# Reading a minibinder interface with a hydrogenase maturation protease

The target is a bacterial hydrogenase maturation protease: MAETQPRILITGVGNVLRQDDGFGIAVVHRLMERAHLPPTVRVLETGIAGIRLVQELMDGFDLLIVVDAVQRGGEPGQLYLLEAEVPDLNTYTFDDRNAFLADMHYTTPTRALTLAQALGVLPPEVYIMGCEVERDDFELGMSQAVAGAVPKAVAQIDALIAQYLGRGAVG

The starting design is an 82-residue helical minibinder: SPEEATEKMKEKLREVVDEEEADELIDLLAAEDTLPEEERKEKAREILRKAKNPLVAAWVVFFFYDDVKEEFKEFLKRMAAQ

A model of the two together, with the target as the first chain:
């Protein structure tokens, strides 16, 4: 076994009280039910706040997968694997920082990840596994389309874990 | 340990913002499990009212948005006046 196996953090973000915004939480709960995760794989429920994610990243990771609900104009329940674009706010001019602060389009993962970037603990590879939402009102229960995507997301994460833990992974 | 992670976060953030602002921000964020919610919200408002560095303000807004909206508007006015 290689001494330098990739360290992988998988985190679910969102709010189960807002319908489809509970997608990331549902996915990581399914992963946590697994009895035998590889020792270099850690799963974390971040919830709404996001600071737990930054605290966890202080341990150092090679790959971060953030599981979240997204709005990208696709069909509800559609899954994406997106490379995260995390601005380095430290390199922004004063005016750019103020414009960024005024823009309320950023999601919770981006917010927390900008802090991780500034602290020098953002992993070299960061992906968002997104699911296209249908509804996000303050109400329990994901739509049928988004709920149906949960097991598919788990399967994709399993495949990514196998890929990153080794070239000869059972694939 | 949580204490070690907190100290490492402060050390790293001091490279980006002033020590006083870095320490206050990290202490606030790390207090999620140790202070009552209303105390954390009021501390967030206090930090934002006196914030000098836009990065500190950004991170307070990111973690407390609904609870600090008015203080953020006042921060933006303060920055525009400079």
């Amino acid at each position: 076994m290689a001494e330098t196996q990739p360290r992988i953090l998988i985190t679910g973000v969102g709010n189960v009280l807002r319908q489809d915004d509970g997608f990331g939480i549902a996915v990581v709960h399914r992963l946590m039910e697994r009895a035998h995760l590889p020792p270099t794989v850690r799963v974390l429920e971040t919830g709404i706040a996001g600071i737990r994610l930054v605290q966890e990243l202080m341990d150092g990771f090679d790959l971060l997968i953030v599981v979240d609900a997204v709005q990208r104009g696709g069909e509800p329940g559609q899954l994406y694997l997106l490379e995260a674009e995390v601005p380095d706010l430290n390199t922004y001019t004063f005016d750019d920082r103020n414009a960024f602060l005024a823009d309320m389009h950023y999601t919770t993962p981006t917010r927390a990840l900008t802090l991780a970037q500034a602290l020098g603990v953002l992993p070299p590879e960061v992906y968002i596994m997104g699911c296209e939402v249908e509804r996000d009102d303050f109400e329990l229960g994901m739509s049928q389309a988004v709920a149906g995507a949960v097991p598919k997301a788990v399967a994709q994460i399993d495949a990514l874990i196998a890929q990153y833990l080794g070239r000869g992974a059972v694939g | 340990s949580p204490e070690e992670a907190t100290e490492k976060m402060k050390e790293k953030l001091r490279e980006v913002v002033d020590e006083e602002e870095a320490d206050e921000l990290i202490d606030l964020l790390a207090a999620e499990d140790t202070l009552p919610e209303e105390e954390r919200k009021e501390k967030a408002r206090e930090i934002l009212r006196k914030a000098k560095n836009p990065l500190v303000a950004a991170w307070v807004v990111f973690f407390f948005y609904d609870d600090v909206k008015e203080e953020f508007k006042e921060f933006l006015k303060r920055m525009a006046a400079q």

The site is mostly helical. Binder helix 1 lies against target V54, M58 and L119, while helix 4 covers target L89, F100, R111 and L115. Binder helix 5 reaches target F94 and L101.

All structures and binding effects here are computed, not measured. Each mutant changes the binder and is compared with the template, the best design so far.

## L55->D/F62->E

Problem: In helix 4, L55 touches target L89, and F62 meets target F100 and R111. Does making both acidic improve predicted binding?

Solution: No, predicted binding declines, and no reliable pose emerges. Burying charges is probably costly, though either mutation could be responsible.

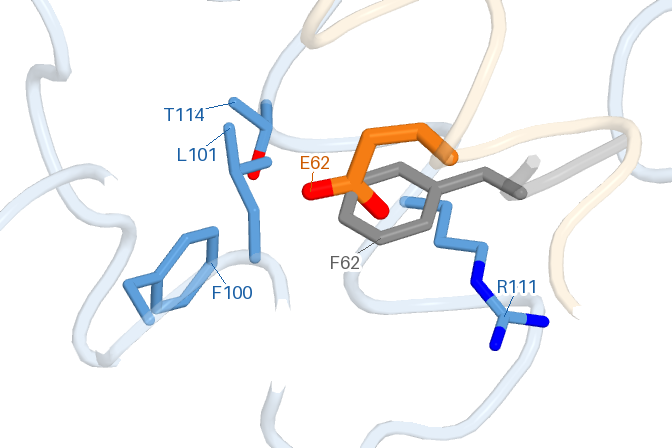
F62->E near target F100 and R111, with the old side chain gray, the new one orange and target residues blue. These views use one predicted model apiece and draw its polar contacts as dashes; only those that persist from model to model count as bonds in the text.

## L55->Y

Problem: Would tyrosine in place of L55, which rests on target L89, be a gain or a loss?

Solution: A predicted loss, with the binder's placement uncertain. The larger ring may not fit the leucine's space.

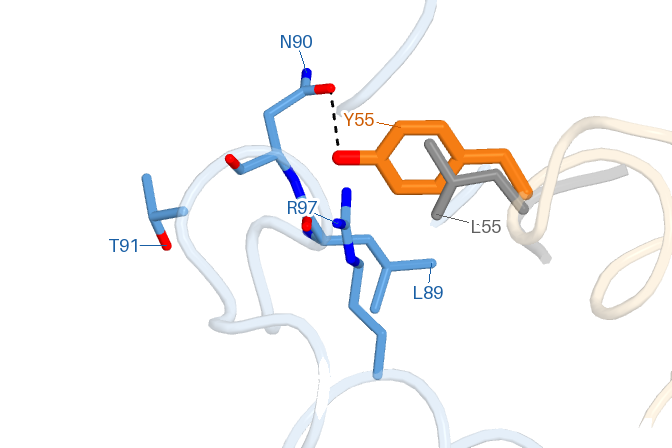
L55->Y beside target L89, N90 and R97.

## E42->K/F62->L

Problem: E42 in helix 3 has no stable target contact, while F62 lies against target F100 and R111. Is binding enhanced by E42->K/F62->L?

Solution: Yes, modelled binding is enhanced, and this becomes the template. L62 meets target Y106 and T114, although binder W59 loses its hydrogen bond to T114. K42 stays out of the interface, so a better leucine fit is plausible, but neither mutation is tested alone.

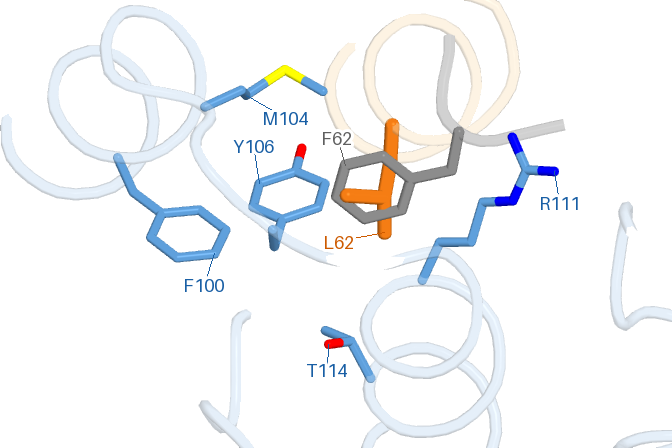
F62->L among target F100, Y106, R111 and T114.

## K12->R

Problem: K12 in helix 1 touches target M58, L119 and V121. Does arginine improve on the template?

Solution: Yes, predicted binding improves, and R12 is kept. It still rests on target L119 and now hydrogen bonds to that residue's backbone. Arginine's longer reach probably brings a donor to the carbonyl.

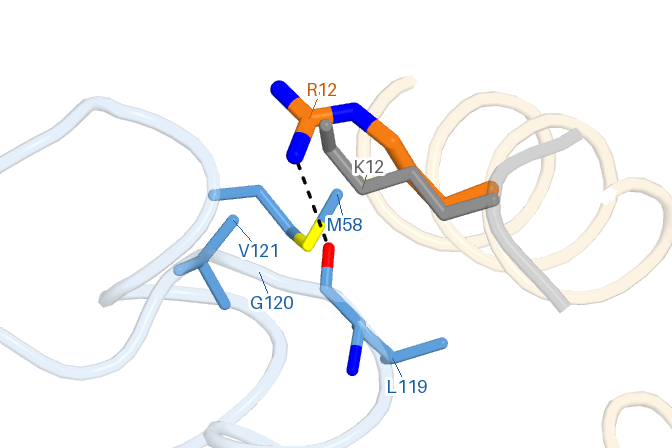
K12->R near target M58, L119 and V121.

## P2->I/D33->N/L55->I

Problem: P2 in helix 1 grazes target Q55, loop residue D33 forms a salt bridge with target R52, and L55 contacts target L89, N90 and R97. Are these mutations together a gain or a loss?

Solution: A large predicted loss. The salt bridge disappears, I55 only brushes target N90, and I2 remains peripheral. Lost charge pairing and poorer packing may both contribute.

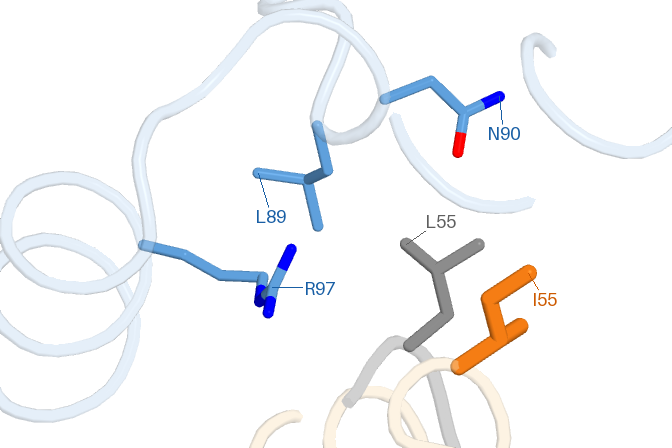
L55->I beside target L89, N90 and R97.

## V16->K

Problem: V16 in helix 1 just reaches target N90. Does lysine here enhance binding?

Solution: No, predicted binding is diminished. K16 skims target N90 and A118, contacts that do little to explain the drop.

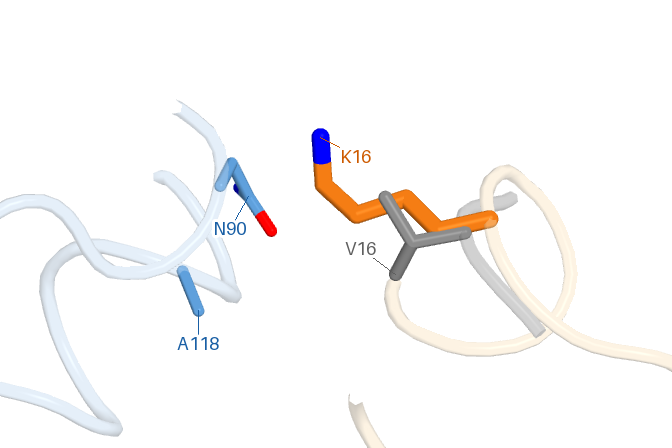
V16->K near target N90 and A118.

## F63->E

Problem: F63 in helix 4 sits against target R111 and L115, with a backbone hydrogen bond to R111. Does glutamate improve binding?

Solution: No, predicted binding declines sharply, leaving no dependable pose. A carboxylate probably cannot replace the ring's nonpolar packing, even beside an arginine.

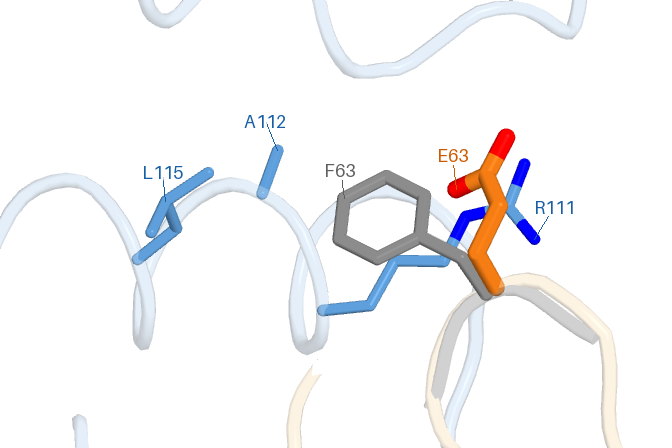
F63->E laid onto the template's pose, with target R111, A112 and L115.

## W59->R

Problem: W59 in helix 4 covers target L115 and A118. Would arginine be a gain or a loss?

Solution: A large computed loss, without a well-defined complex. This hydrophobic patch likely offers a charge little compensation for shedding water.

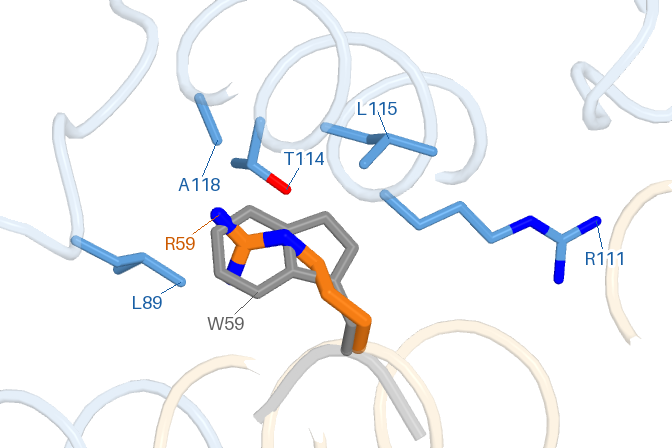
W59->R among target T114, L115 and A118.

## K8->Y

Problem: K8 in helix 1 lightly touches target M58. Is binding enhanced by tyrosine?

Solution: No, predicted binding is greatly diminished, and the pose is uncertain. The lysine's faint contact does not explain so large an effect.

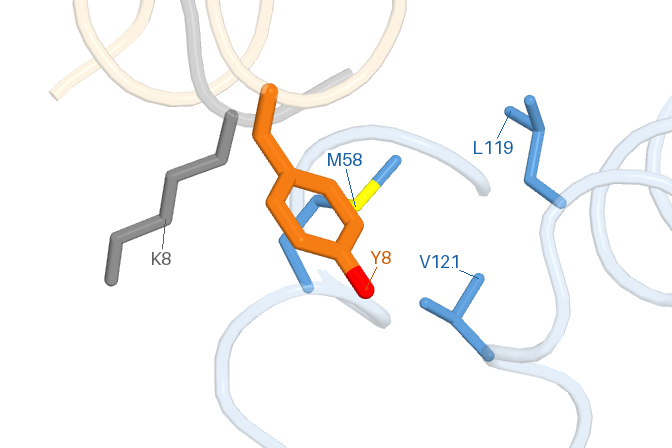
K8->Y near target M58, L119 and V121.

## F63->Y

Problem: Tyrosine adds a hydroxyl to F63, which leans on target R111 and L115. Does this improve on the template?

Solution: No, modelled binding falls steeply. Y63 keeps both neighbors but lacks the backbone hydrogen bond. The spot may tolerate polar groups poorly, which would also fit the glutamate result.

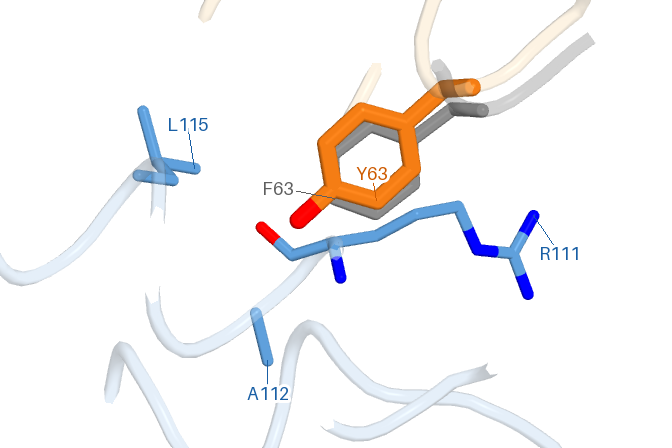
F63->Y beside target R111, A112 and L115.

## F72->Y

Problem: F72 in helix 5 rests on target L101. Would adding a hydroxyl here be a gain or a loss?

Solution: A large predicted gain, and Y72 joins the template. It keeps the packing and hydrogen bonds to target N98. Unlike at binder position 63, the hydroxyl appears to find a partner, which likely repays the cost of leaving water.

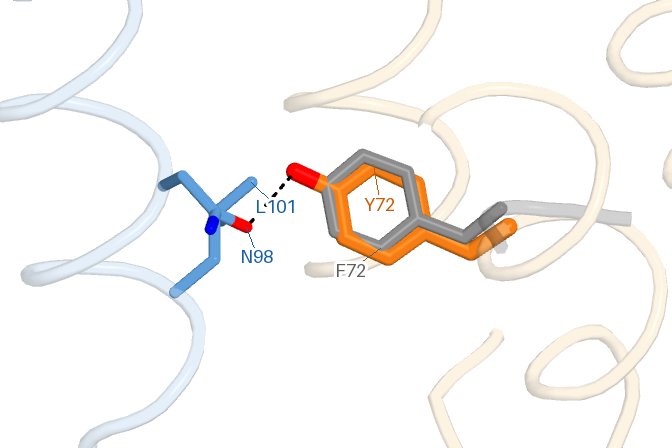
F72->Y with target N98 and L101.

## P2->M/W59->Y/L76->T

Problem: P2 grazes target Q55, W59 hydrogen bonds to target T114 while covering L115 and A118, and L76 in helix 5 touches target F94. Does this triple mutant enhance binding?

Solution: No, predicted binding is essentially unaltered, so the template stays. M2 settles against target Q55, Y59 covers the tryptophan's patch and bonds to the target T114 backbone, and T76 still meets target F94. Gains and losses may cancel.

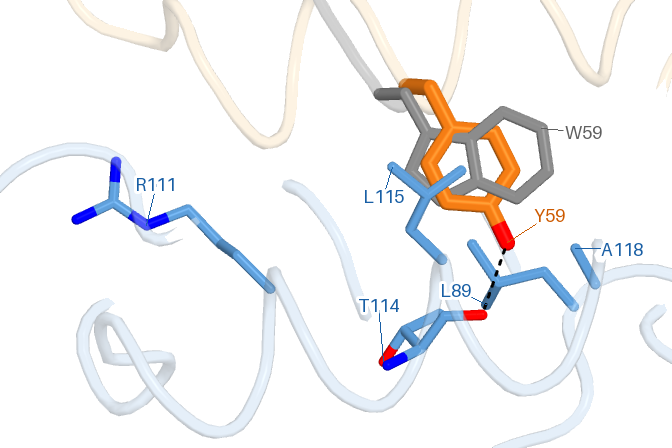
W59->Y among target L89, T114, L115 and A118.

## M79->Q

Problem: M79 in helix 5 lies against target F94. Does glutamine improve binding?

Solution: No, computed binding is on a par, and M79 stays. Q79 reaches the same ring, suggesting that a polar chain of similar length can serve.

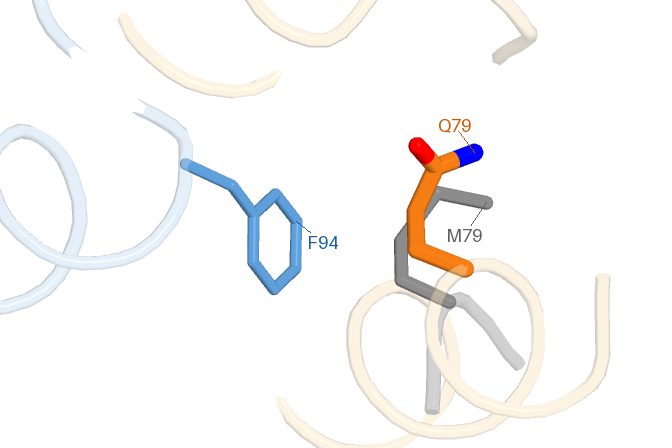
M79->Q beside target F94.

## V16->K/E32->Y

Problem: V16 brushes target N90 and A118, while loop residue E32 contacts target A49 and I51. Would this pair be a gain or a loss?

Solution: A predicted loss. K16 meets target N90 and Y32 shifts to target I48 and A49, while binder L55 loses target L89 and N90. Since V16->K also fares worse alone, the tyrosine's effect is unclear.

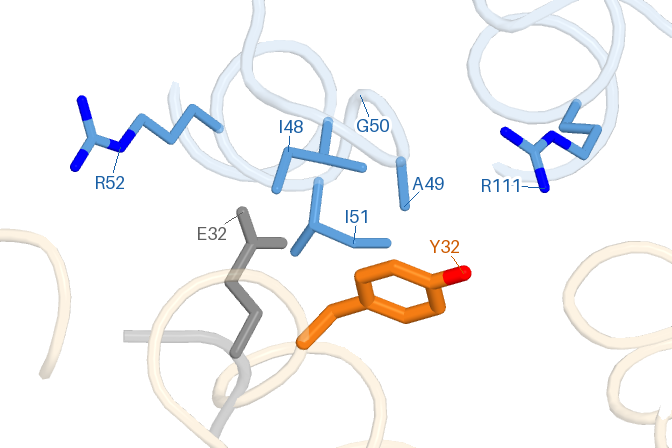
E32->Y near target I48, A49 and I51.

## R12->L/L13->V/M79->V

Problem: In helix 1, R12 and L13 both touch target L119, with R12 bonding to its backbone. M79 meets target F94. Is binding enhanced by these smaller side chains?

Solution: No, modelled binding is much diminished. L12 contacts target M58 and L119 without the hydrogen bond, V13 scarcely reaches L119, and V79 retains target F94. A looser hold around L119 is a likely cause, though no mutation is isolated.

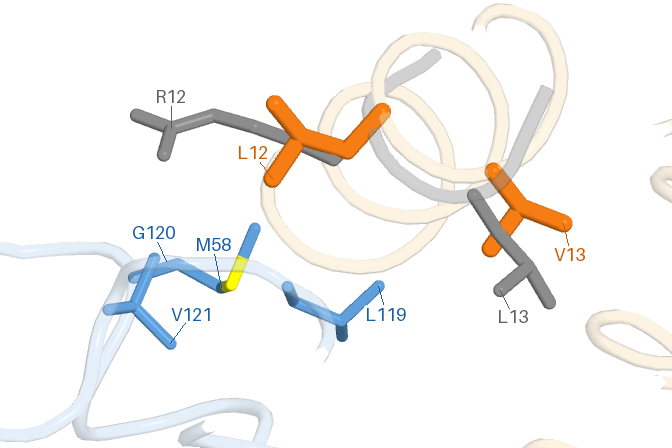
R12->L/L13->V near target M58, L119 and G120.

## L55->A

Problem: L55 spans target L89, N90 and R97. Does trimming it to alanine improve binding?

Solution: No, predicted binding declines. A55 retains only target N90. Every mutant replacing this leucine fares worse, suggesting that its size and shape both matter.

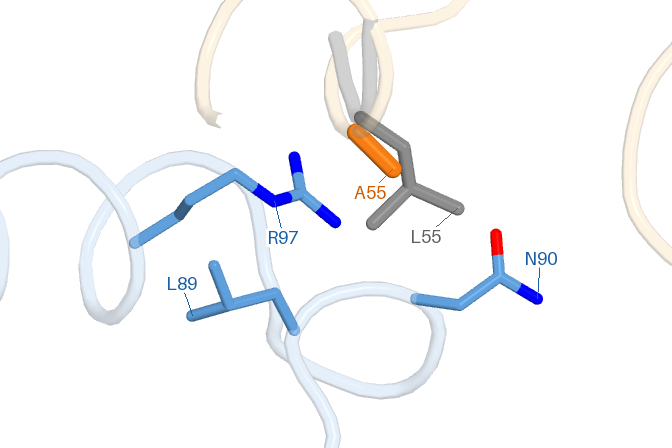
L55->A beside target L89, N90 and R97.

## V16->K/W59->L/Y65->G

Problem: V16 skims target N90 and A118, W59 engages target T114, L115 and A118, and loop residue Y65 grazes target M104 and Y106. Is changing all three a gain or a loss?

Solution: A predicted gain, and all three enter the template. K16 meets target N90, L59 rests on target L115, and G65 brushes target M104. Binder K8 gains a salt bridge to target D59, and binder R12 bonds to the target G120 backbone. The binder may settle differently, but no single mutation can take the credit.

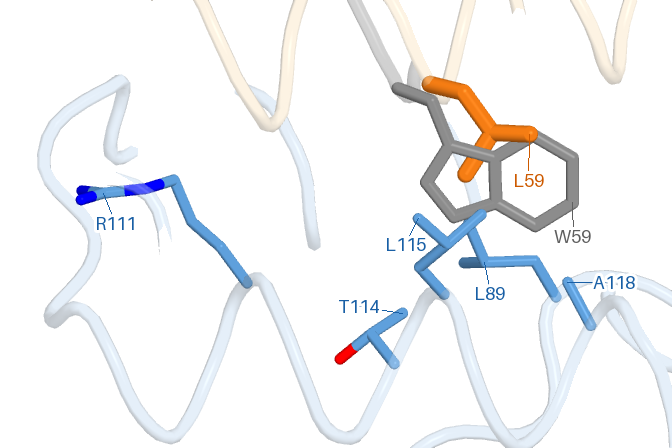
W59->L among target T114, L115 and A118.

## L13->Q

Problem: L13 presses against target L119. Does glutamine enhance binding?

Solution: No, predicted binding is greatly diminished, with no trustworthy pose. A polar amide probably disrupts the hydrophobic contact between the leucines.

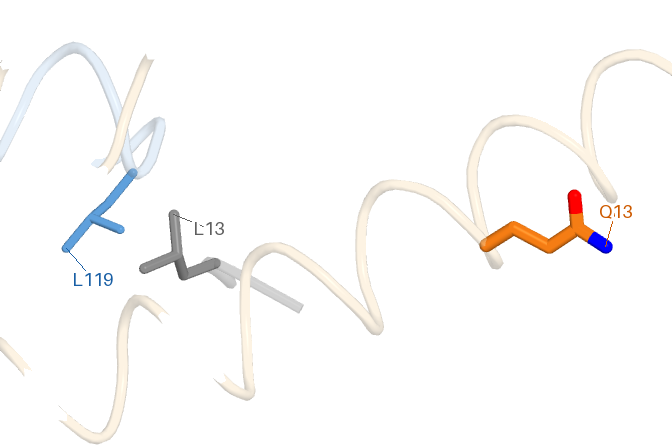
L13->Q laid onto the template's pose, beside target L119.

## What this target wants

The best design carries K12->R/V16->K/E42->K/W59->L/F62->L/Y65->G/F72->Y and is predicted to bind far better than the start, with a confidently modelled interface.

Its sequence is: SPEEATEKMKERLREKVDEEEADELIDLLAAEDTLPEEERKKKAREILRKAKNPLVAALVVLFFGDDVKEEYKEFLKRMAAQ

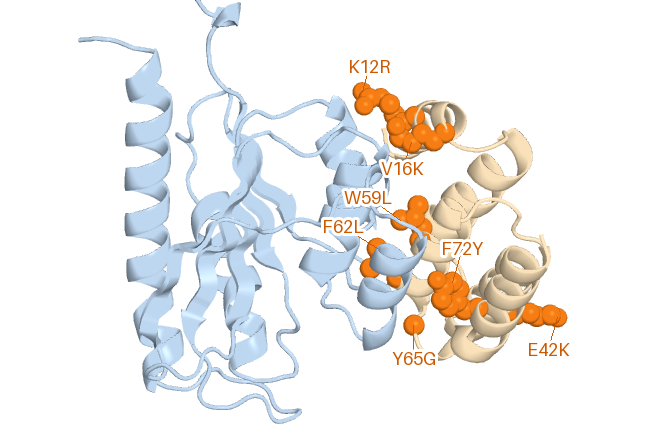
The final complex, with the target pale blue, the binder pale orange and side chains that differ from the start as orange spheres.

The predictions favor a nonpolar center on binder helix 4: leucine at 55, leucine at 62 among target F100, Y106, R111 and T114, and phenylalanine at 63 against target R111 and L115. Position 59 accepts tryptophan or, alongside other mutations, tyrosine or leucine. On helix 1, M9 and L13 supply hydrophobic packing around target L119.

Around that center, they favor polar groups with a partner, especially arginine at 12 for the target L119 backbone and tyrosine at 72 for target N98. Binder position 79 takes methionine or glutamine.

They argue against arginine at 59, polar replacements at 13 or 63, tyrosine for the lysine at 8, and reshaping the leucine at 55. Glutamate at 62 and removing the charge at 33 also look unfavorable, though that evidence comes only from combined mutations.